# Tuning a helical minibinder against a nitrite transporter

The target was a protein annotated as a nitrite transporter, possibly a single domain of it: MFNPDKYLTVRWQMGGRVYPILDCYGLVHEVRKDLGLPEWPLFEAVTKDGRQMADFCEEYRKQIKQCQPSPGAVAACYNGGLIGHLAVVVEIGGELMAAESNPKRNITFMPMARFERRFQKVEYYQ

The starting binder had 64 residues: SNFEDELELYMLFIEYMSSPEARKNLKKALKKMEKEREAVIKFLSDMSGMSEDEIRKIIKDVMQ

Predicted starting complex, target first:
């Protein structure tokens, strides 16, 4: 179902939302789409009107629920009071992995247990 | 929660970088998290790939 080979060509770019150019959030969106899960907002449109952004964020807040790690869930990773990293949970060979698109390495996959040890706290949202 | 607020901040930052008209909304979000300034700078740097110094300059310009 999930095909990790598709994502090996992903290149990080700030604001990237269209495969294979995906930032950390763009990767979340693409993975969830490929898994057939409910789509999260893209936030791709630049708007002049602060109401449009607030409307998008309000709708986003209604959709987001904290959960246990499962395929398609977003991993919010903390070192201190704020998120330091964002990743998406995937399943490869029966094992849960963290998939991340970041500026330095582009796409990476790491076993979830190892990934969680990098941070003080990891919370999952879906 | 912190997750939604931080993600919103990142999205407003991206919007501002492509359209200066988003300055007012980004300024409001930065003021909301003013006590966490250093953590916000690190977060935006990590998420954007820009250096912390570049982020500081942008925040300074936005807050003025």
């Amino acid at each position: 179902m999930f095909n990790p080979d598709k994502y090996l060509t992903v290149r990080w770019q700030m604001g990237g939302r269209v495969y294979p150019i995906l930032d950390c959030y763009g990767l979340v969106h693409e993975v969830r789409k490929d898994l057939g899960l409910p789509e999260w907002p893209l936030f791709e449109a630049v708007t002049k009107d602060g109401r449009q952004m607030a409307d998008f964020c309000e709708e986003y807040r209604k959709q987001i629920k904290q959960c246990q790690p499962s395929p398609g869930a977003v991993a919010a990773c903390y070192n201190g009071g704020l998120i330091g990293h964002l990743a998406v949970v995937v399943e490869i060979g029966g094992e849960l992995m963290a998939a991340e698109s970041n500026p330095k390495r582009n796409i990476t996959f790491m076993p979830m247990a190892r990934f969680e040890r990098r941070f003080q706290k990891v919370e999952y949202y879906q | 929660s912190n997750f939604e607020d931080e993600l919103e901040l990142y999205m407003l930052f991206i919007e501002y970088m492509s359209s200066p008209e988003a300055r007012k909304n980004l300024k409001k979000a930065l003021k909301k998290m003013e006590k966490e300034r250093e953590a916000v700078i690190k977060f935006l740097s990590d998420m954007s790939g820009m250096s912390e110094d570049e982020i500081r300059k942008i925040i300074k310009d936005v807050m003025q």

The binder's first helix lay across a largely hydrophobic site, including the target's Tyr25, Trp40, Phe43, Ile64 and Ile83, with charged Asp23 and Arg61 alongside. Its second and third helices added contacts nearby. Both chains have a Phe43.

All structures and binding effects here came from computation, not experiment. Each variant was compared with the template, the best design so far, and its mutations were carried forward only if it improved on that design.

## 1. E36D + F43Y

The binder's loop residue Glu36 grazed target Leu82, and its third-helix Phe43 rested on target Ile83. When these mutations were introduced, predicted binding was essentially unchanged. Asp36 made no lasting contact, while Tyr43 still met Ile83, suggesting room for a hydroxyl.

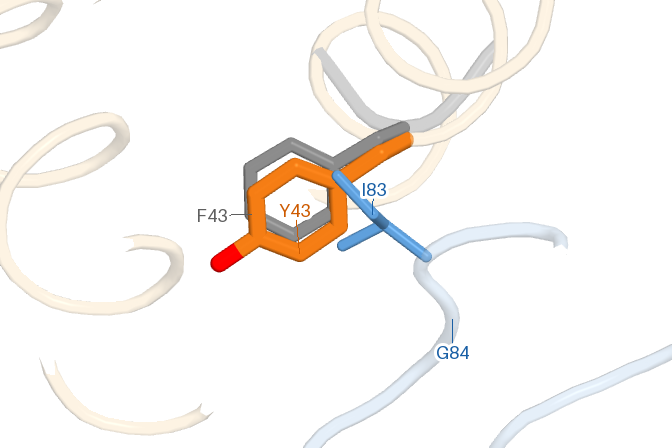
F43Y beside target Ile83 and Gly84, with the old side chain gray, the new one orange and target residues blue. These views use one predicted model apiece and draw its polar contacts as dashes; only those that persist from model to model count as bonds in the text.

## 2. E21N

Glu21, in the binder's second helix, lay against target Lys48. Per the model, asparagine probably did not alter affinity. The contact disappeared, so it apparently contributed little despite the opposite charges.

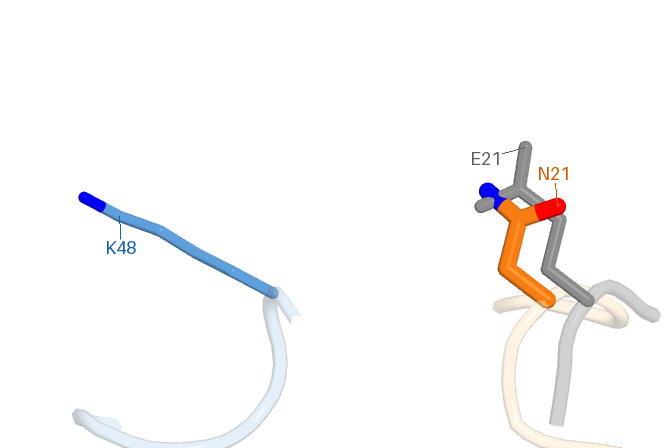
E21N beside target Lys48.

## 3. D5E + L12I

In the first helix, Asp5 formed a salt bridge with target Arg61, and Leu12 touched target Met53. Predicted affinity showed no departure from the template. Neither replacement held a contact, suggesting that these interactions were dispensable here.

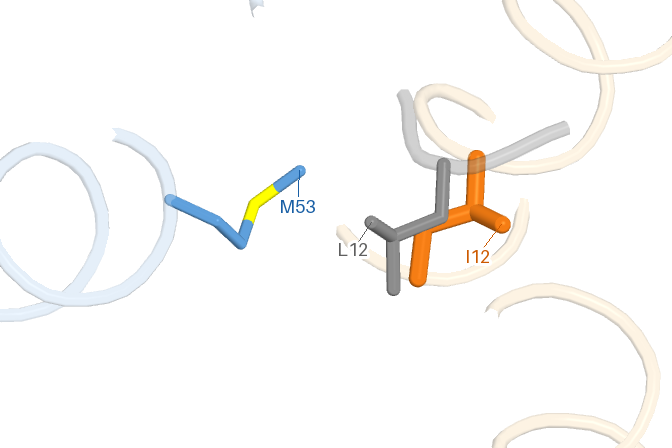
L12I beside target Met53.

## 4. E6Q

First-helix Glu6 lay against target Leu82 and Ile83, hydrogen-bonding to the latter's backbone. For this variant, the computed result was a gain in binding, and it became the template.

Gln6 kept those interactions, while binder Tyr10 settled against target Asp23 and binder Met11 against target Arg17. A neutral amide probably suits this spot because it can hydrogen-bond without the cost of burying a charge beside hydrophobic side chains.

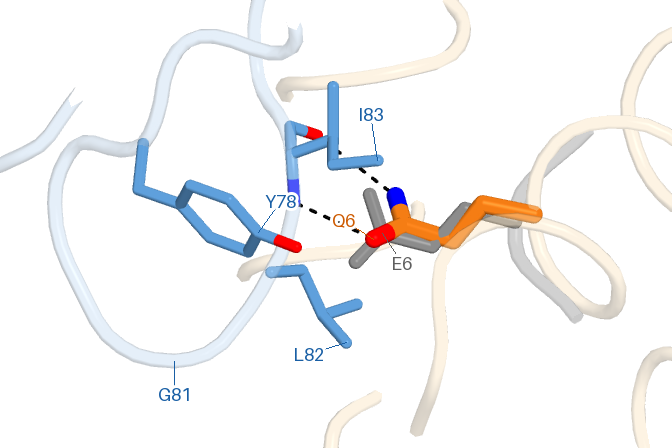
E6Q with target Tyr78, Gly81, Leu82 and Ile83.

## 5. N2Q + F43I

Binder Asn2 had no stable partner, and binder Phe43 touched target Ile83 and Gly84. With both mutations introduced, predicted binding weakened. Gln2 only brushed the target, and Ile43 traded Ile83 for target Leu82. Losing the ring's reach may explain the decline, though neither mutation was tested alone.

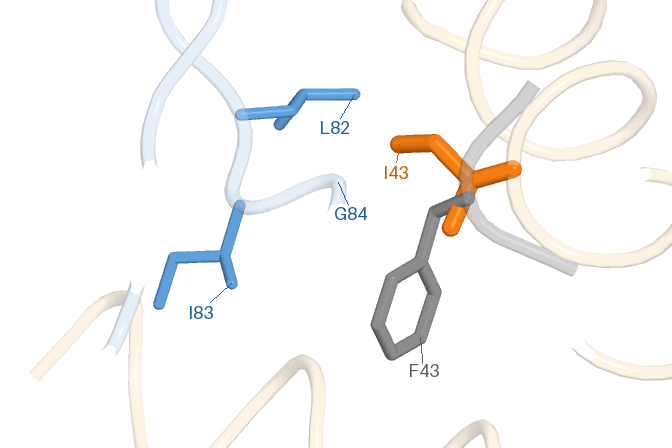
F43I with target Leu82, Ile83 and Gly84.

## 6. F3E + N25H

Binder Phe3 occupied a pocket lined by target Trp40, Ile64, Val74, Ala76, Ile83, Leu86 and Tyr125, while second-helix Asn25 touched target Gly50. Per the model, this pair probably lowered affinity sharply. No reliable bound structure emerged. Placing a carboxylate in a hydrophobic pocket is the likelier cause, although His25 may have contributed.

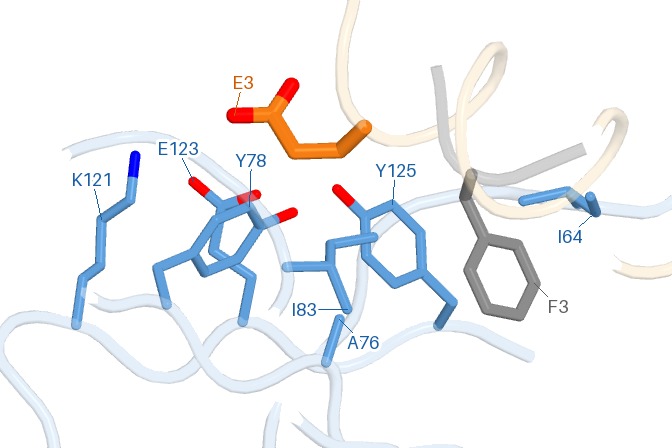
F3E with target Ile64, Ala76, Ile83 and Tyr125.

## 7. E4Y

First-helix Glu4 touched target Arg61 and Ile64. Predicted affinity stayed level with the template. Tyr4 reached target Tyr125 and hydrogen-bonded to the Ile64 backbone, but binder Glu8 lost its salt bridge to Arg61, perhaps cancelling the benefit.

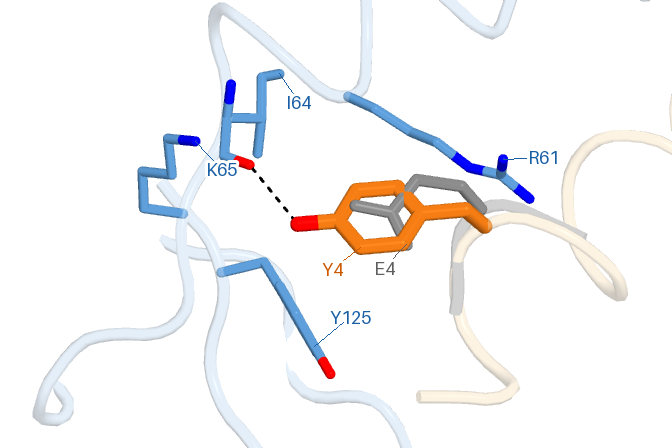
E4Y with target Arg61, Ile64, Lys65 and Tyr125.

## 8. F3Y + D5V

Binder Phe3 filled the hydrophobic pocket, and Asp5 paired with target Arg61. The computed result for this variant was a large loss of binding, and the binder could not be placed with confidence. Since the Asp5 bridge had been lost harmlessly in variant 3, a poorly accommodated tyrosine hydroxyl is the stronger suspect, though valine also favors helices only weakly.

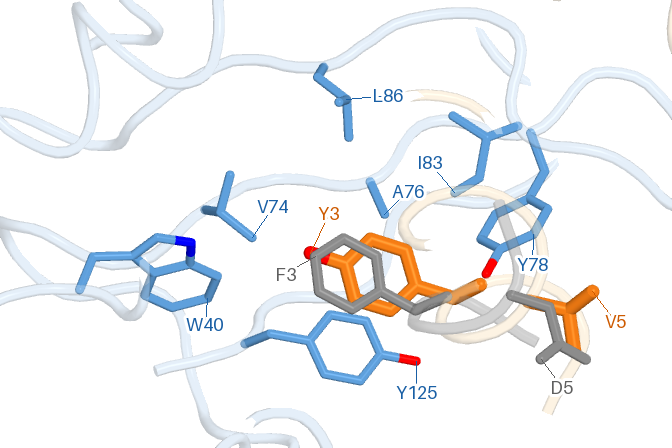
F3Y + D5V with target Trp40, Val74, Ile83 and Tyr125.

## 9. F3M + E15D

Along the first helix, Phe3 sat in its pocket and Glu15 touched target Thr47. When both were replaced, predicted binding weakened greatly. Met3 retained only target Ile83 and Tyr125, and Asp15 scarcely reached the surface. Flexible methionine probably filled the pocket less well than a ring, though shortening residue 15 could also have mattered.

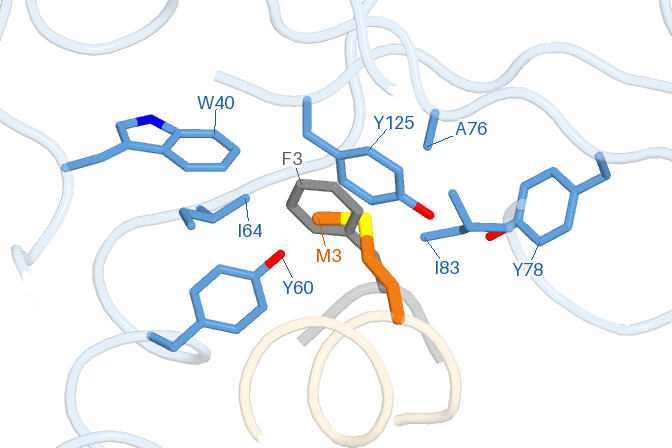
F3M with target Trp40, Ile64, Ile83 and Tyr125.

## 10. M11N + E15Y

Binder Met11 touched target Arg17, Tyr25 and Phe43, and Glu15, a helical turn later, met target Thr47. Per the model, the pair probably boosted affinity, and both mutations entered the template.

Asn11 hydrogen-bonded to Arg17 while staying against target Phe43, and Tyr15 spread over target Phe43, Val46 and Thr47. A small polar partner for arginine and a broad ring for the neighboring surface both seem well matched, but their contributions could not be separated.

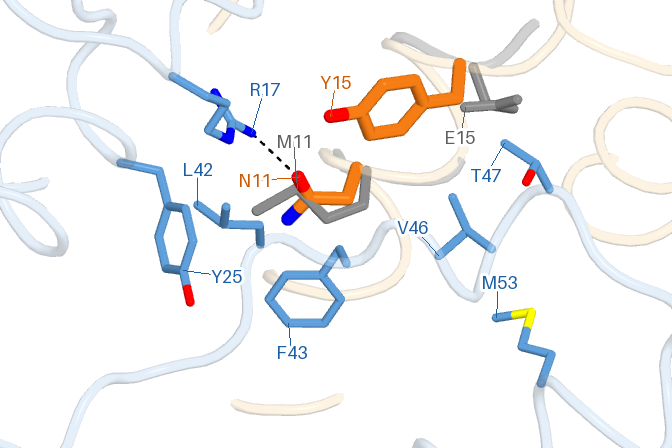
M11N + E15Y with target Arg17, Phe43, Val46 and Thr47.

## 11. N11Q + D46E

Binder Asn11 hydrogen-bonded to target Arg17, and third-helix Asp46 touched target Gly84. Predicted affinity declined from the template. Gln11 kept the hydrogen bond and Glu46 formed one with target His85, but binder Leu12 and Ile14 lost contact with target Val46 and Met14, respectively. The longer side chains may have nudged the first helix out of place.

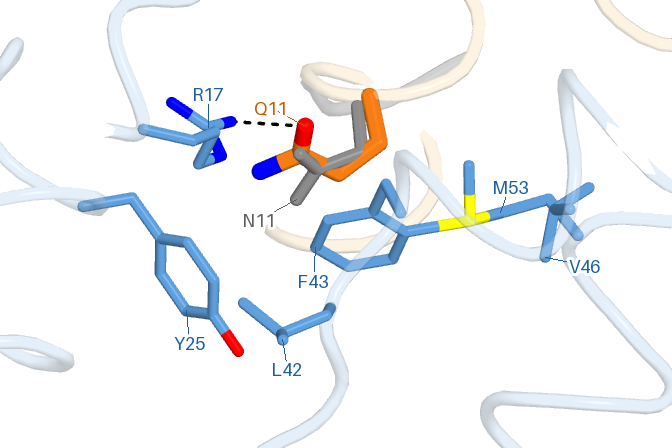
N11Q with target Arg17, Phe43 and Met53.

## 12. E8M + N11Y

First-helix Glu8 touched target Cys57, hydrogen-bonded to Tyr60 and paired with Arg61, while binder Asn11 bonded to target Arg17. For this variant, modelled binding fell below the template's. Met8 found target Phe43, Met53, Phe56 and Cys57, and Tyr11 retained target Phe43. The added hydrophobic contact apparently did not repay the lost polar bonds.

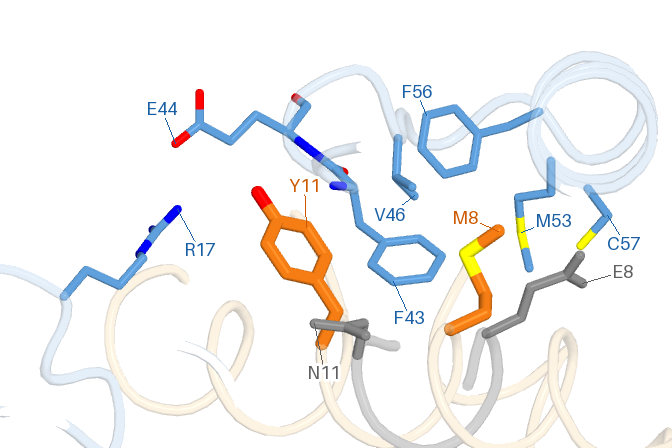
E8M + N11Y with target Arg17, Phe43, Met53 and Cys57.

## 13. E21N

Binder Glu21 now touched target Lys48 and Asp49. When asparagine was introduced into this newer template, predicted binding again hardly moved. Asn21 shifted to target Thr47, consistent with an undemanding position.

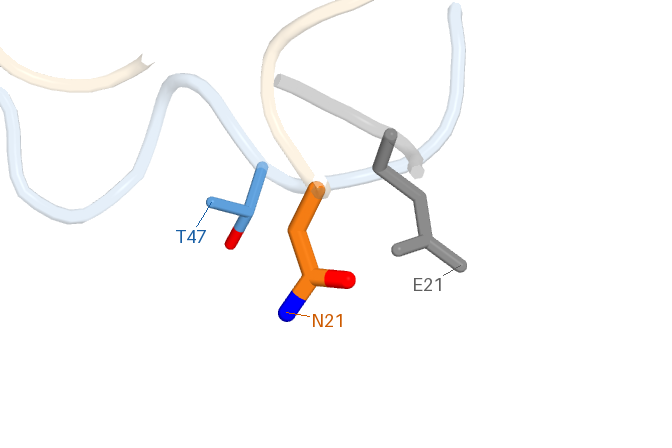
E21N beside target Thr47, with the old binder overlaid on the new pose.

## 14. L7M

First-helix Leu7 nestled against target Tyr25, Trp40 and Phe43. Per the model, methionine probably left affinity unaltered. Met7 kept Tyr25 and exchanged the others for target Leu86, apparently an even hydrophobic trade.

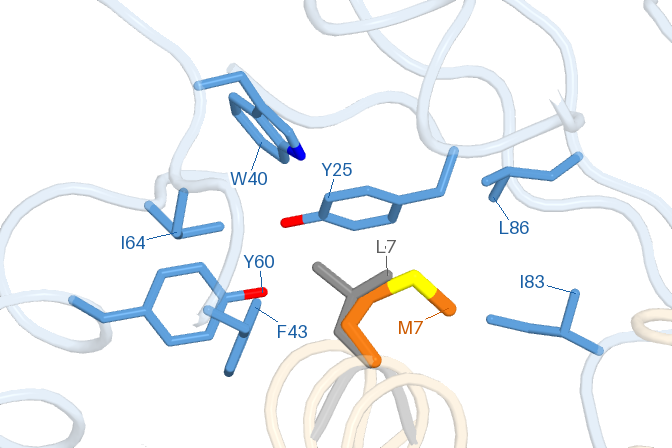
L7M with target Tyr25, Trp40, Phe43 and Leu86.

## 15. E8W + Y10S

Binder Glu8 engaged target Cys57, Tyr60 and Arg61, and binder Tyr10 hydrogen-bonded to target Asp23. Predicted affinity declined steeply. Trp8 touched only Cys57, and Ser10 had no lasting partner. Serine was probably too short to reach Asp23, and tryptophan may have been too bulky to settle in; either could have driven the loss.

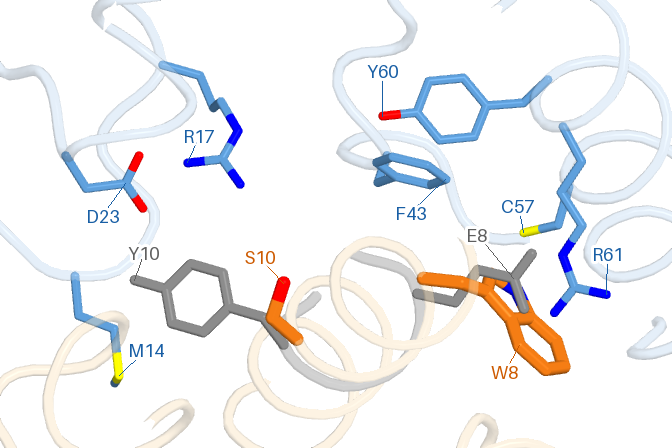
E8W + Y10S with target Asp23, Cys57, Tyr60 and Arg61.

## 16. E21I

Binder Glu21 lay beside target Lys48 and Asp49. With isoleucine there, computed binding was on a par with the template. Ile21 made no persistent contact, further evidence that little depended on this side chain.

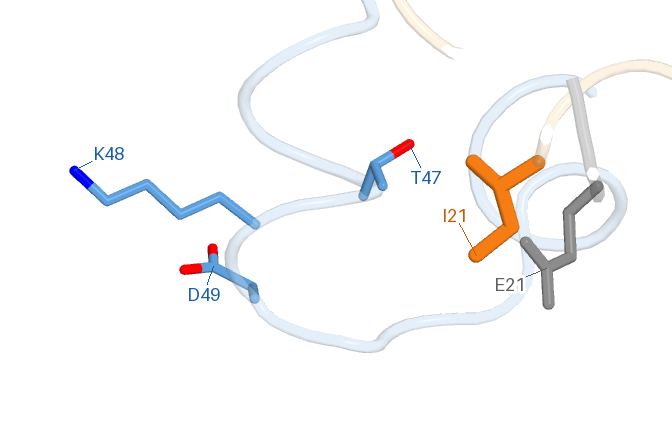
E21I with target Thr47, Lys48 and Asp49.

## 17. E4D

Binder Glu4 rested on target Tyr60 and Arg61, with its backbone hydrogen-bonded to Tyr60. When it was shortened to aspartate, predicted binding weakened. Asp4 retained only Arg61. The charge was unchanged, so reduced reach or aspartate's lower helix propensity is the likely explanation.

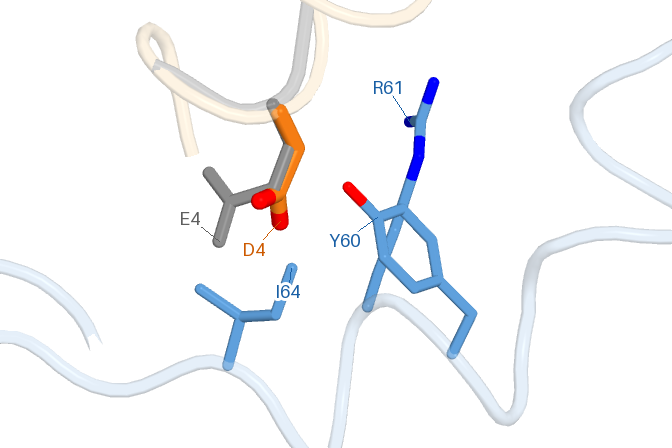
E4D with target Tyr60, Arg61 and Ile64.

## 18. E4F + E8L

Binder Glu4 and Glu8 sat a turn apart, both contacting target Tyr60 and Arg61. Per the model, replacing them probably boosted affinity, and this variant became the template.

Phe4 lay against target Phe43, Cys57, Tyr60, Arg61 and Ile64, and Leu8 joined it on target Phe43 and Cys57. A continuous hydrophobic patch apparently outweighed the lost salt bridge and hydrogen bonds. Tyrosine alone at position 4 had been neutral, so the gain may depend on the pairing.

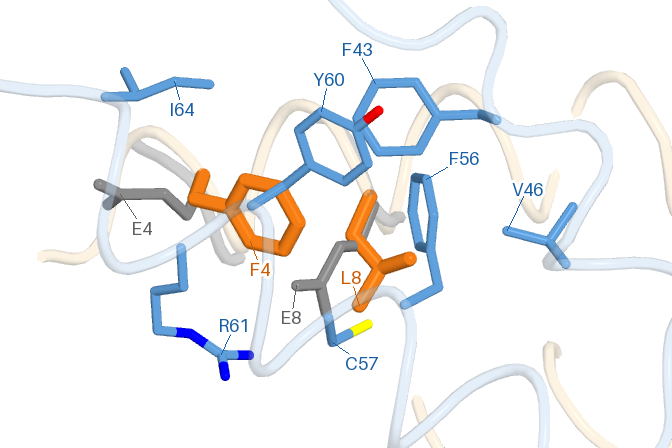
E4F + E8L with target Phe43, Cys57, Tyr60, Arg61 and Ile64.

## 19. Q6H

Binder Gln6 touched target Leu82 and Ile83 and hydrogen-bonded to the Ile83 backbone. Predicted affinity dropped relative to the template. His6 still touched Ile83 but lost both the bond and Leu82, suggesting that its rigid ring could not reproduce glutamine's geometry.

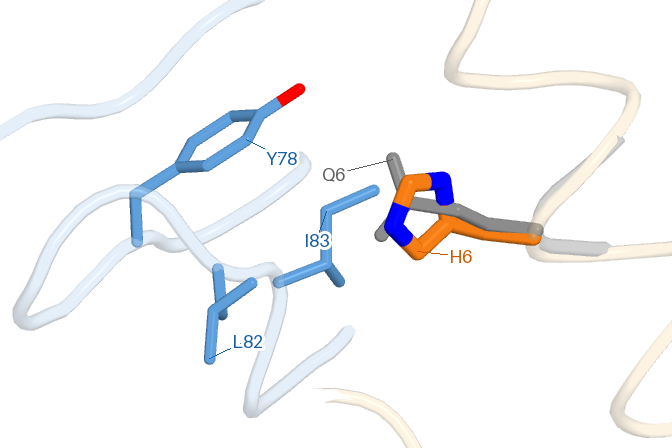
Q6H with target Tyr78, Leu82 and Ile83.

## The final design and what this target wants

The best design came from variant 18 and carried E4F + E6Q + E8L + M11N + E15Y. It had a confidently modelled interface and was predicted to bind far better than the starting design.

Its sequence was: SNFFDQLLLYNLFIYYMSSPEARKNLKKALKKMEKEREAVIKFLSDMSGMSEDEIRKIIKDVMQ

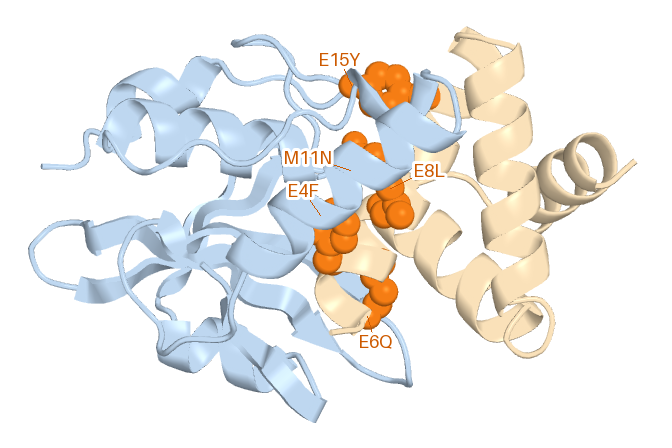
The final complex, with the target pale blue, the binder pale orange and the changed side chains as orange spheres.

The predictions favor an interface carried by the binder's first helix. Phenylalanine at position 3 fills the pocket around target Trp40 and Ile83, and every variant replacing it fared far worse, though each also carried another mutation. Binder Phe4 and Leu8 together, leucine or methionine at 7, and Tyr15 extend the hydrophobic face. The favored polar residues are Gln6 for the target's Ile83 backbone, Tyr10 for target Asp23, and Asn11, introduced with Tyr15, for target Arg17.

Elsewhere on the binder, position 21 appears permissive, and position 43 accepts phenylalanine or tyrosine. The predictions argue against aspartate at 4 and histidine at 6. Less certainly, because these came in pairs, they also disfavor enlarging Asn11, shrinking Tyr10, and placing tryptophan at 8 or isoleucine at 43.